The target is the uncharacterized protein AF_1218 from Archaeoglobus fulgidus.

Target sequence: MNGEVESRLRKYLERDKNGLRRELLRVLLEGKKFTTSEIHDILSRRGYSISPRGVSAMVGLISARLGILKTELGEKNRYYLKSEYADLVRKIVEEFE

Starting minibinder: QSPAEDEAILDRLDDVADELEELADKTDGLLPPATLERVLAQFRDLFAAARGNPKVVQDIRDIVKLQAYHFPGNAEAFRRLIREN

Predicted starting complex, target first:
Amino acid sequence: MNGEVESRLRKYLERDKNGLRRELLRVLLEGKKFTTSEIHDILSRRGYSISPRGVSAMVGLISARLGILKTELGEKNRYYLKSEYADLVRKIVEEFE
Amino acid sequence: QSPAEDEAILDRLDDVADELEELADKTDGLLPPATLERVLAQFRDLFAAARGNPKVVQDIRDIVKLQAYHFPGNAEAFRRLIREN
């Protein structure tokens, strides 16, 4: 386990003022691959106010800042947690519940 | 460069990234000129602080590259910043 990733993930969630970052990670923890459009639909239905561009930015920045996502290329790209980080993400998200 | 200095740089990068995430949500892909200039100045300061550590420089570059996608109306400014660093 990369201790740098764990530290960065804790800091990322410490800055989660409205629960949006936690909820995005909870969606990804479901073990499915999602387009950003699908993530936006889920978050909107759960009552979060965020634009499609905002979701795209969050997903891209999670990937660049934390390195915990894989991208499945296709007509629309799909994003999911790297298997080696799923247990770490679950543990840390639970600490912020 | 010390580990403490690297961590301070990465914390500052996180601050800038947090603001950019919010701006991407609230704009239509074009930062106002004053906001753009402030963001570019913040990235230039980060690159200057990090130049002794290639891994931290690459972390900054990775974040800057994304901004061309999130703010297509400002894409050339972010691409130029990458070319400069």

All structures and binding effects here are model predictions, not experimental findings.

## Step 1: E19A, E21Q

E19A with E21Q appears to improve predicted binding. On binder helix 1, Q21 gives up the glutamate's salt bridge to target R21, and its packing shifts from target M58 and L61 to A57 and M58. Position 19 makes no lasting contact in either form. The contacts do not explain the gain. This variant becomes the parent.

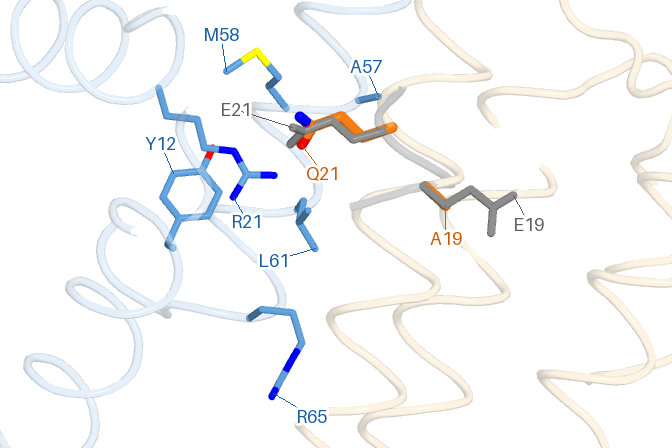
E21Q and E19A with target R21, A57, M58 and L61; old side chains are gray, new ones orange and target residues blue. Only one of the repeated predictions is pictured each time, with dashes for its possible hydrogen bonds; the description keeps to bonds found in a majority of the models.

## Step 2: A24W, T27W

Binding-wise, the A24W/T27W variant is predicted to be severely impaired. A24 rests against target R53, whereas W24 reaches target S51, A57, M58 and L61, and binder Q21 loses its packing. Loop residue W27 finds no stable partner. The indole at 24 may crowd Q21 out. The parent stays.

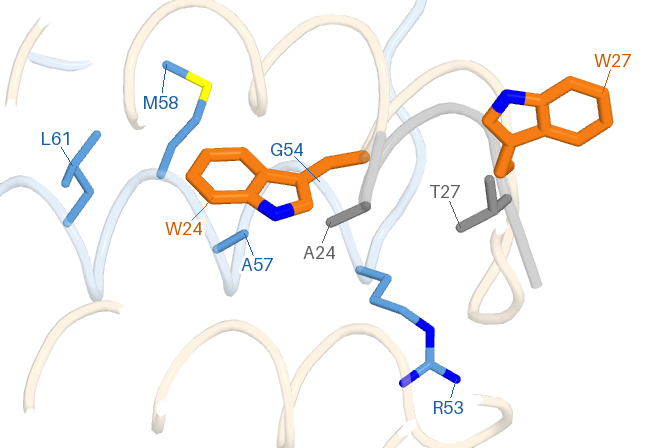
A24W and T27W with target R53, A57, M58 and L61.

## Step 3: A19E, Q21E, K65Q

With A19E, Q21E and K65Q in place, the binder is expected to underperform the parent. E21 regains its salt bridge to target R21 and keeps its packing, while binder positions 19 and 65 stay out of contact. The cost may come from those outlying positions, though neither is isolated. All three are dropped.

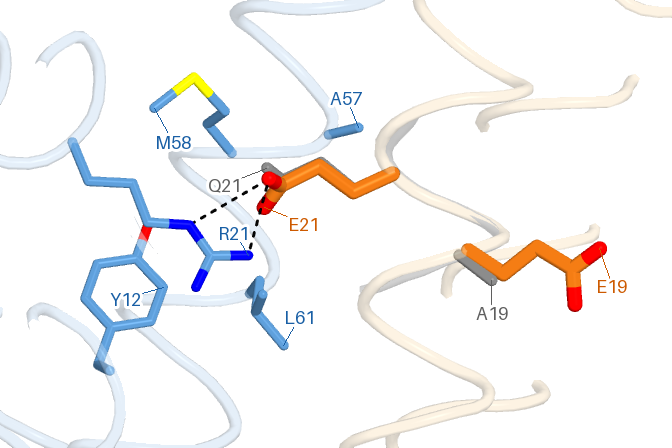
Q21E and A19E with target R21, A57 and M58.

## Step 4: D14Q, D15Y

Incorporating D14Q and D15Y is predicted to reduce affinity sharply. These helix 1 aspartates pair with target R65 and R15, respectively. Q14 only grazes the surface, and Y15 lies against target R15 without offsetting its charge. Losing two neighbouring acids opposite arginines is the likely cost, and neither change is kept.

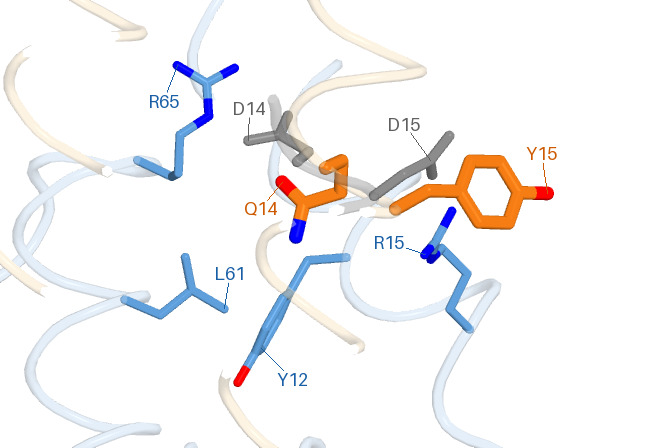
D14Q and D15Y with target Y12, R15, L61 and R65.

## Step 5: D18Q, D25I

Assessed with D18Q and D25I, the binder falls far below the parent in modelled binding. Q18 turns salt bridges with target R15 and R21 into hydrogen bonds. I25 still meets target I50 and G54 and adds M58, but every hydrogen bond from position 25 to target S51 disappears. Extra packing seems a poor substitute for these polar contacts. The parent stands.

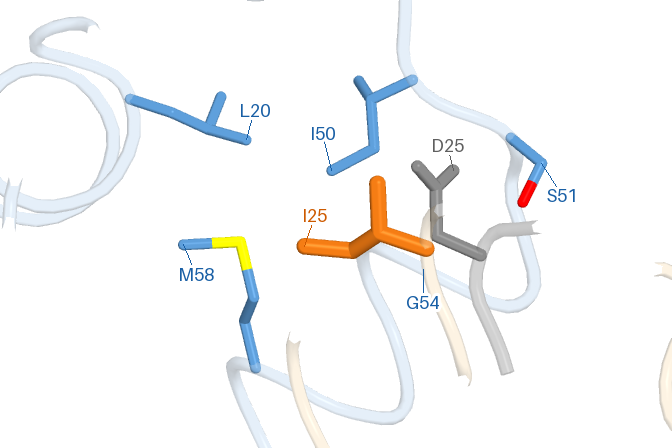
D25I with target I50, S51, G54 and M58.

## Step 6: T27S, H70T

In the presence of T27S and H70T, predicted binding appears unaffected. On helix 3, T70 keeps the backbone hydrogen bond to target R53 but loses the histidine's contacts with target S56 and A57, suggesting that the ring is dispensable. S27, like T27, only brushes target R53. Neither is adopted here.

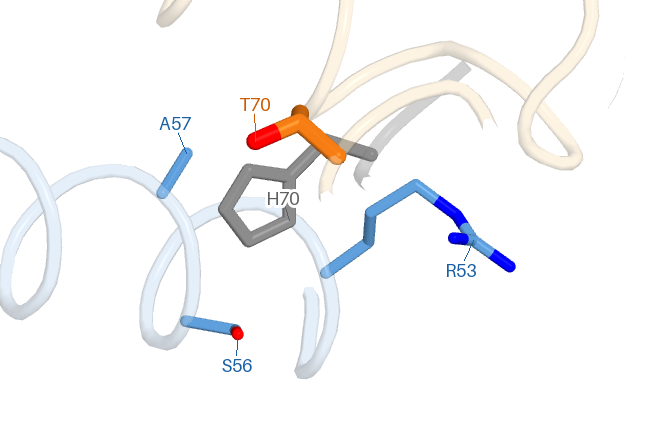
H70T with target R53, S56 and A57.

## Step 7: D18S, K65R, Y69R

D18S, K65R and Y69R together appear to have little effect on computed binding. S18 trades two salt bridges for a hydrogen bond to target R21. The binder's R65 stays off the interface, and its R69 skims target G60. The charge at 18 seems replaceable, which casts suspicion on D25I in step 5. The parent is retained.

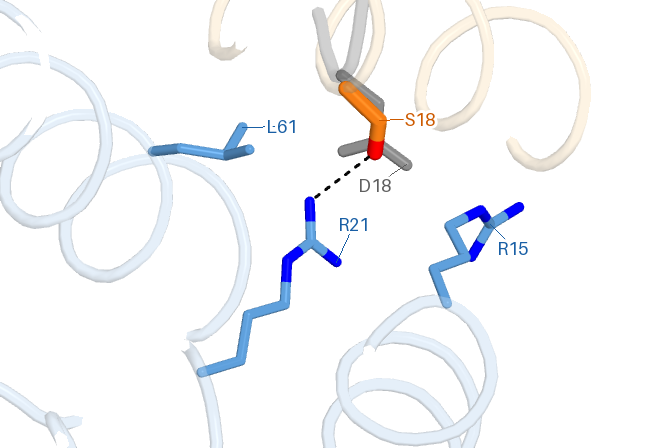
D18S with target R15, R21 and L61.

## Step 8: L10Q, D11W

In predicted binding, the L10Q/D11W variant is essentially unchanged. On helix 1, Q10 adds hydrogen bonds to target R8 and R65. W11 lies against target K11, which loses its salt bridges to binder positions 7 and 11. The gains and losses may cancel, and the pair is set aside.

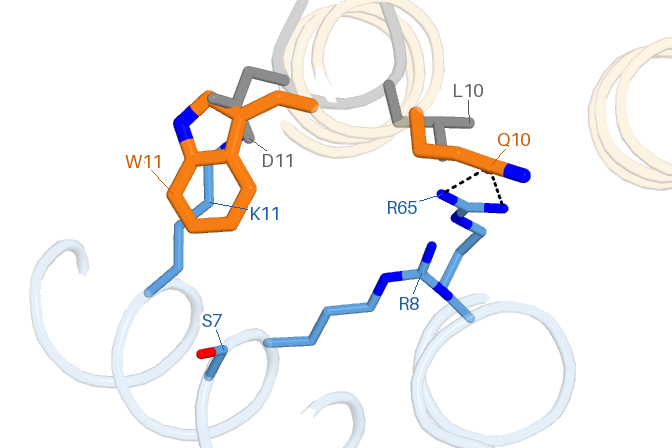
D11W and L10Q with target R8, K11 and R65.

## Step 9: D15E, H70Y

With D15E and H70Y in place, the binder is predicted to match the parent. Y70 covers target S56 and A57 much as histidine does. E15 keeps the charge but loses the bridge to target R15, so that particular pairing looks nonessential. Neither change carries forward.

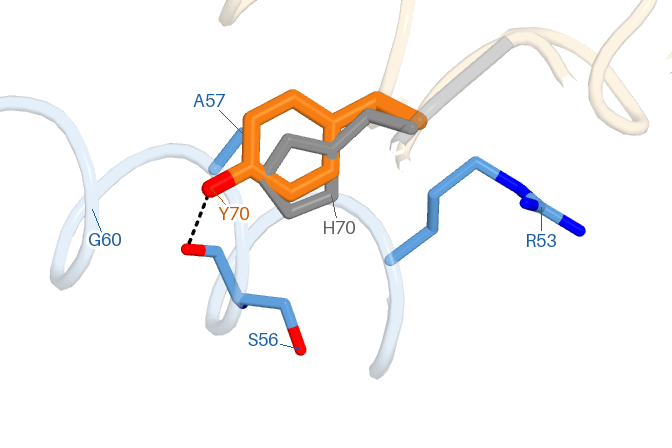
H70Y with target R53, S56 and A57.

## Step 10: A17Y, Y69T

Incorporating A17Y and Y69T is expected to reduce affinity greatly. Y17 meets target L61 as alanine does, and T69 loses a faint contact with target S56. Meanwhile, binder Q21 leaves target A57 and binder H70 leaves target S56. A bulky ring at 17 may wedge the surfaces apart, though Y69T could contribute. Both are discarded.

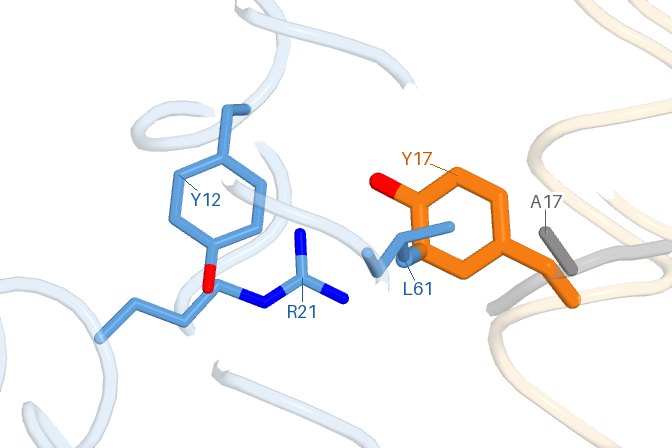
A17Y with target Y12, R21 and L61.

## Step 11: Q21E, H70T

Assessed with Q21E and H70T, the binder slightly outperforms the parent in predicted binding. E21 pairs with target R21 while still packing against target A57 and M58; T70 retains only the backbone hydrogen bond to target R53. Binder K55 and D59 gain bridges to target E4 and R8, respectively. The added charge pairing may explain the small gain. This is the new parent, and unlike the step 3 variant it keeps A19.

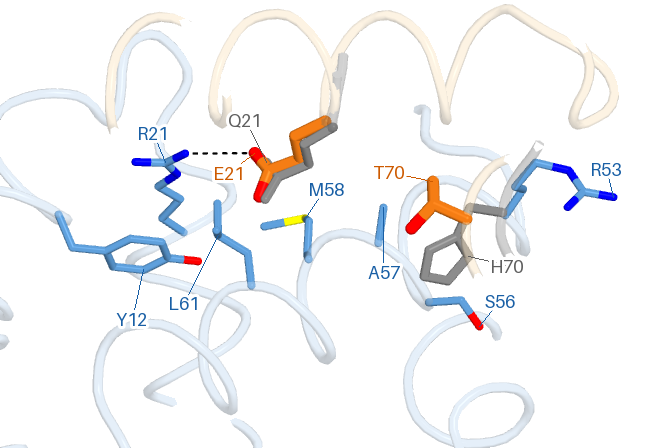
Q21E and H70T with target R21, R53, S56, A57 and M58.

## Step 12: T27S, K65A

In the presence of T27S and K65A, modelled binding appears unaffected. S27 turns a glancing contact with target R53 into a backbone hydrogen bond, while binder position 65 remains uninvolved. The new bond seems to add little, and the parent stays.

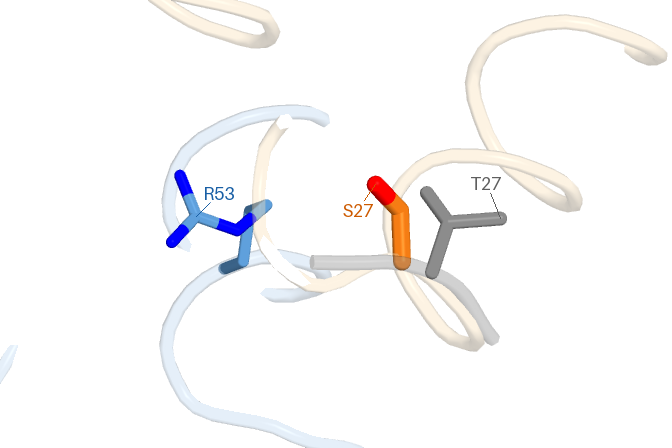
T27S with target R53.

## Step 13: R61I, T70H

R61I with T70H appears to leave predicted binding about the same. H70 recovers contacts with target S56 and A57 that threonine lacks, and binder position 61 has no steady partner either way. As in step 6, the ring seems optional. Neither change is kept.

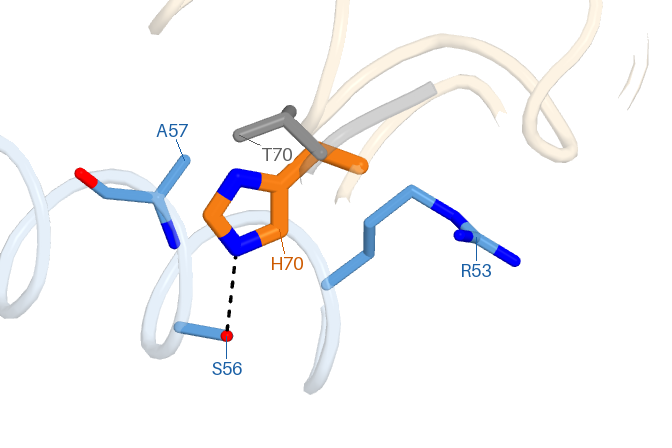
T70H with target R53, S56 and A57.

## Step 14: T27S, L30E, D59R

Binding-wise, the T27S/L30E/D59R variant is predicted to be improved. On helix 3, position 59 exchanges bridges to target R8 and R65 for one to target E4. This puts it near the like-charged target R8, but binder E7, D11 and D14 now all pair with that arginine. In the loop, S27 gains a backbone hydrogen bond to target R53, and position 30 stays out of contact. The rearranged charges may help, though no change is isolated. All three enter the parent.

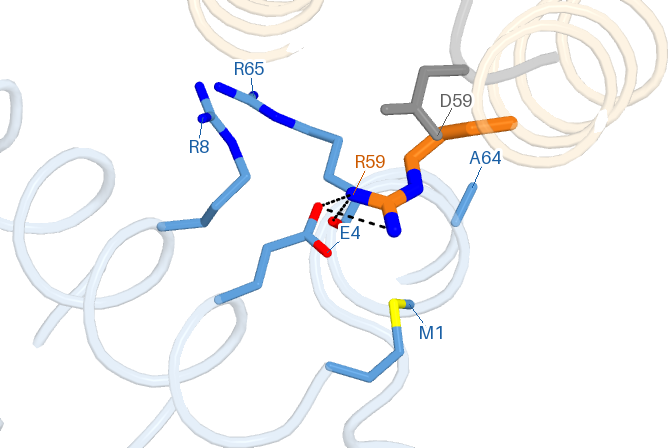
D59R with target E4, R8 and R65.

## Step 15: D28Q, P72Q

With D28Q and P72Q in place, the binder matches the parent in computed binding. Q28 loses a backbone hydrogen bond to target R53, and Q72 loses proline's marginal contact with the same residue. These loop contacts appear to matter little. The parent stands.

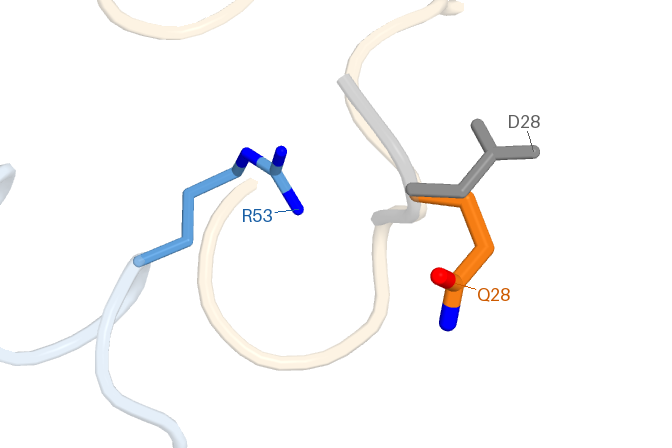
D28Q with target R53.

## Step 16: S27L, R59D, I63V

Incorporating S27L, R59D and I63V is not expected to alter affinity appreciably. L27 loses the backbone hydrogen bond to target R53, D59 switches from target E4 back to R8 and R65, and V63 shifts from target L61 to R65. A new bridge from binder D28 to target R53 may help offset the losses. The changes are set aside.

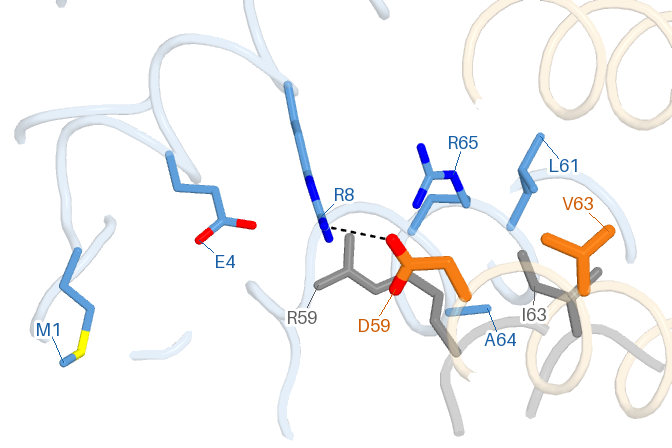
R59D and I63V with target E4, R8, L61 and R65.

## Step 17: E7A, R59D

Assessed with E7A and R59D, the binder is predicted to underperform the parent. A7 cannot make the glutamate's bridges to target R8 and K11. D59 pairs with target R8 instead of E4, while binder D11 and D14 lose that arginine. Dismantling this network is a plausible cause, and the pair is dropped.

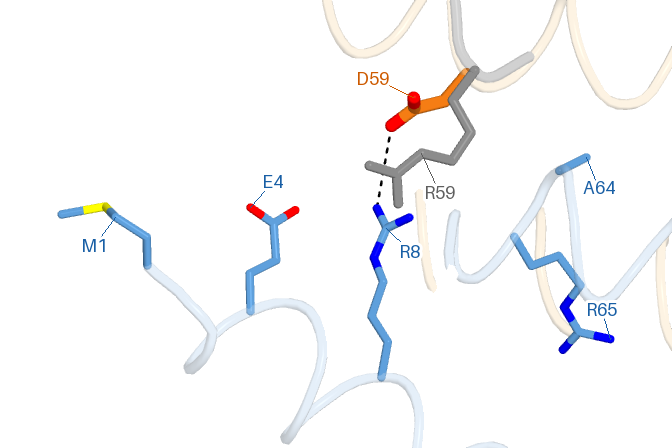
R59D with target E4, R8 and R65.

## Step 18: E7A, A77D

In the presence of E7A and A77D, predicted binding appears unaffected. A7 again loses both bridges, and binder R59 parts from target E4. Position 77, on helix 4, makes no lasting contact either way. E7A and R59D are each tolerated in other combinations, so the loss in step 17 may require both. The parent stays.

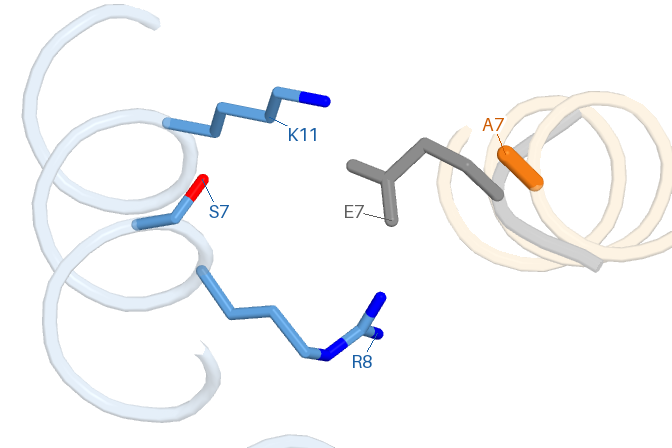
E7A with target S7, R8 and K11.

## Final design

The best design is the step 14 variant, carrying E19A, T27S, L30E, D59R and H70T relative to the start. Its predicted binding is far better than the start's, and its interface is modelled with confidence.

Final sequence: QSPAEDEAILDRLDDVADALEELADKSDGELPPATLERVLAQFRDLFAAARGNPKVVQRIRDIVKLQAYTFPGNAEAFRRLIREN

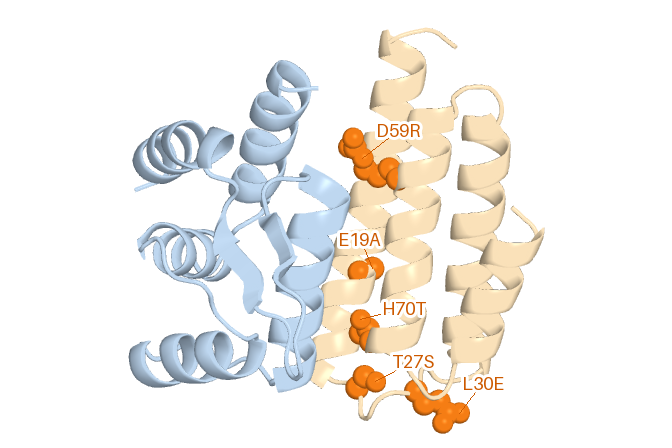
The final complex, with the target pale blue, the binder pale orange and side chains that differ from the start as orange spheres.

## What the target wants

The predictions favor an acidic face on binder helix 1, where E7, D11, D14, D15, D18 and E21 meet target R8, K11, R15, R21 and R65. Several of these bridges are individually expendable. At the helix end, they favor D25, hydrogen bonded to target S51, and at 17 and 24 small side chains seem to fit best.

On helix 3, hydrophobic I63 and L66 cover target L61. The best design has R59 opposite target E4, although aspartate is tolerated in one combination. Position 70 accepts histidine, tyrosine or threonine, each keeping a backbone hydrogen bond to target R53. Binder A19 and E30 accompany gains without any contact to explain them.

The predictions argue against neutralizing D14 and D15 together, replacing D25 with a hydrophobic residue, and placing large aromatics at 17 or 24, though each warning rests on a pair of changes.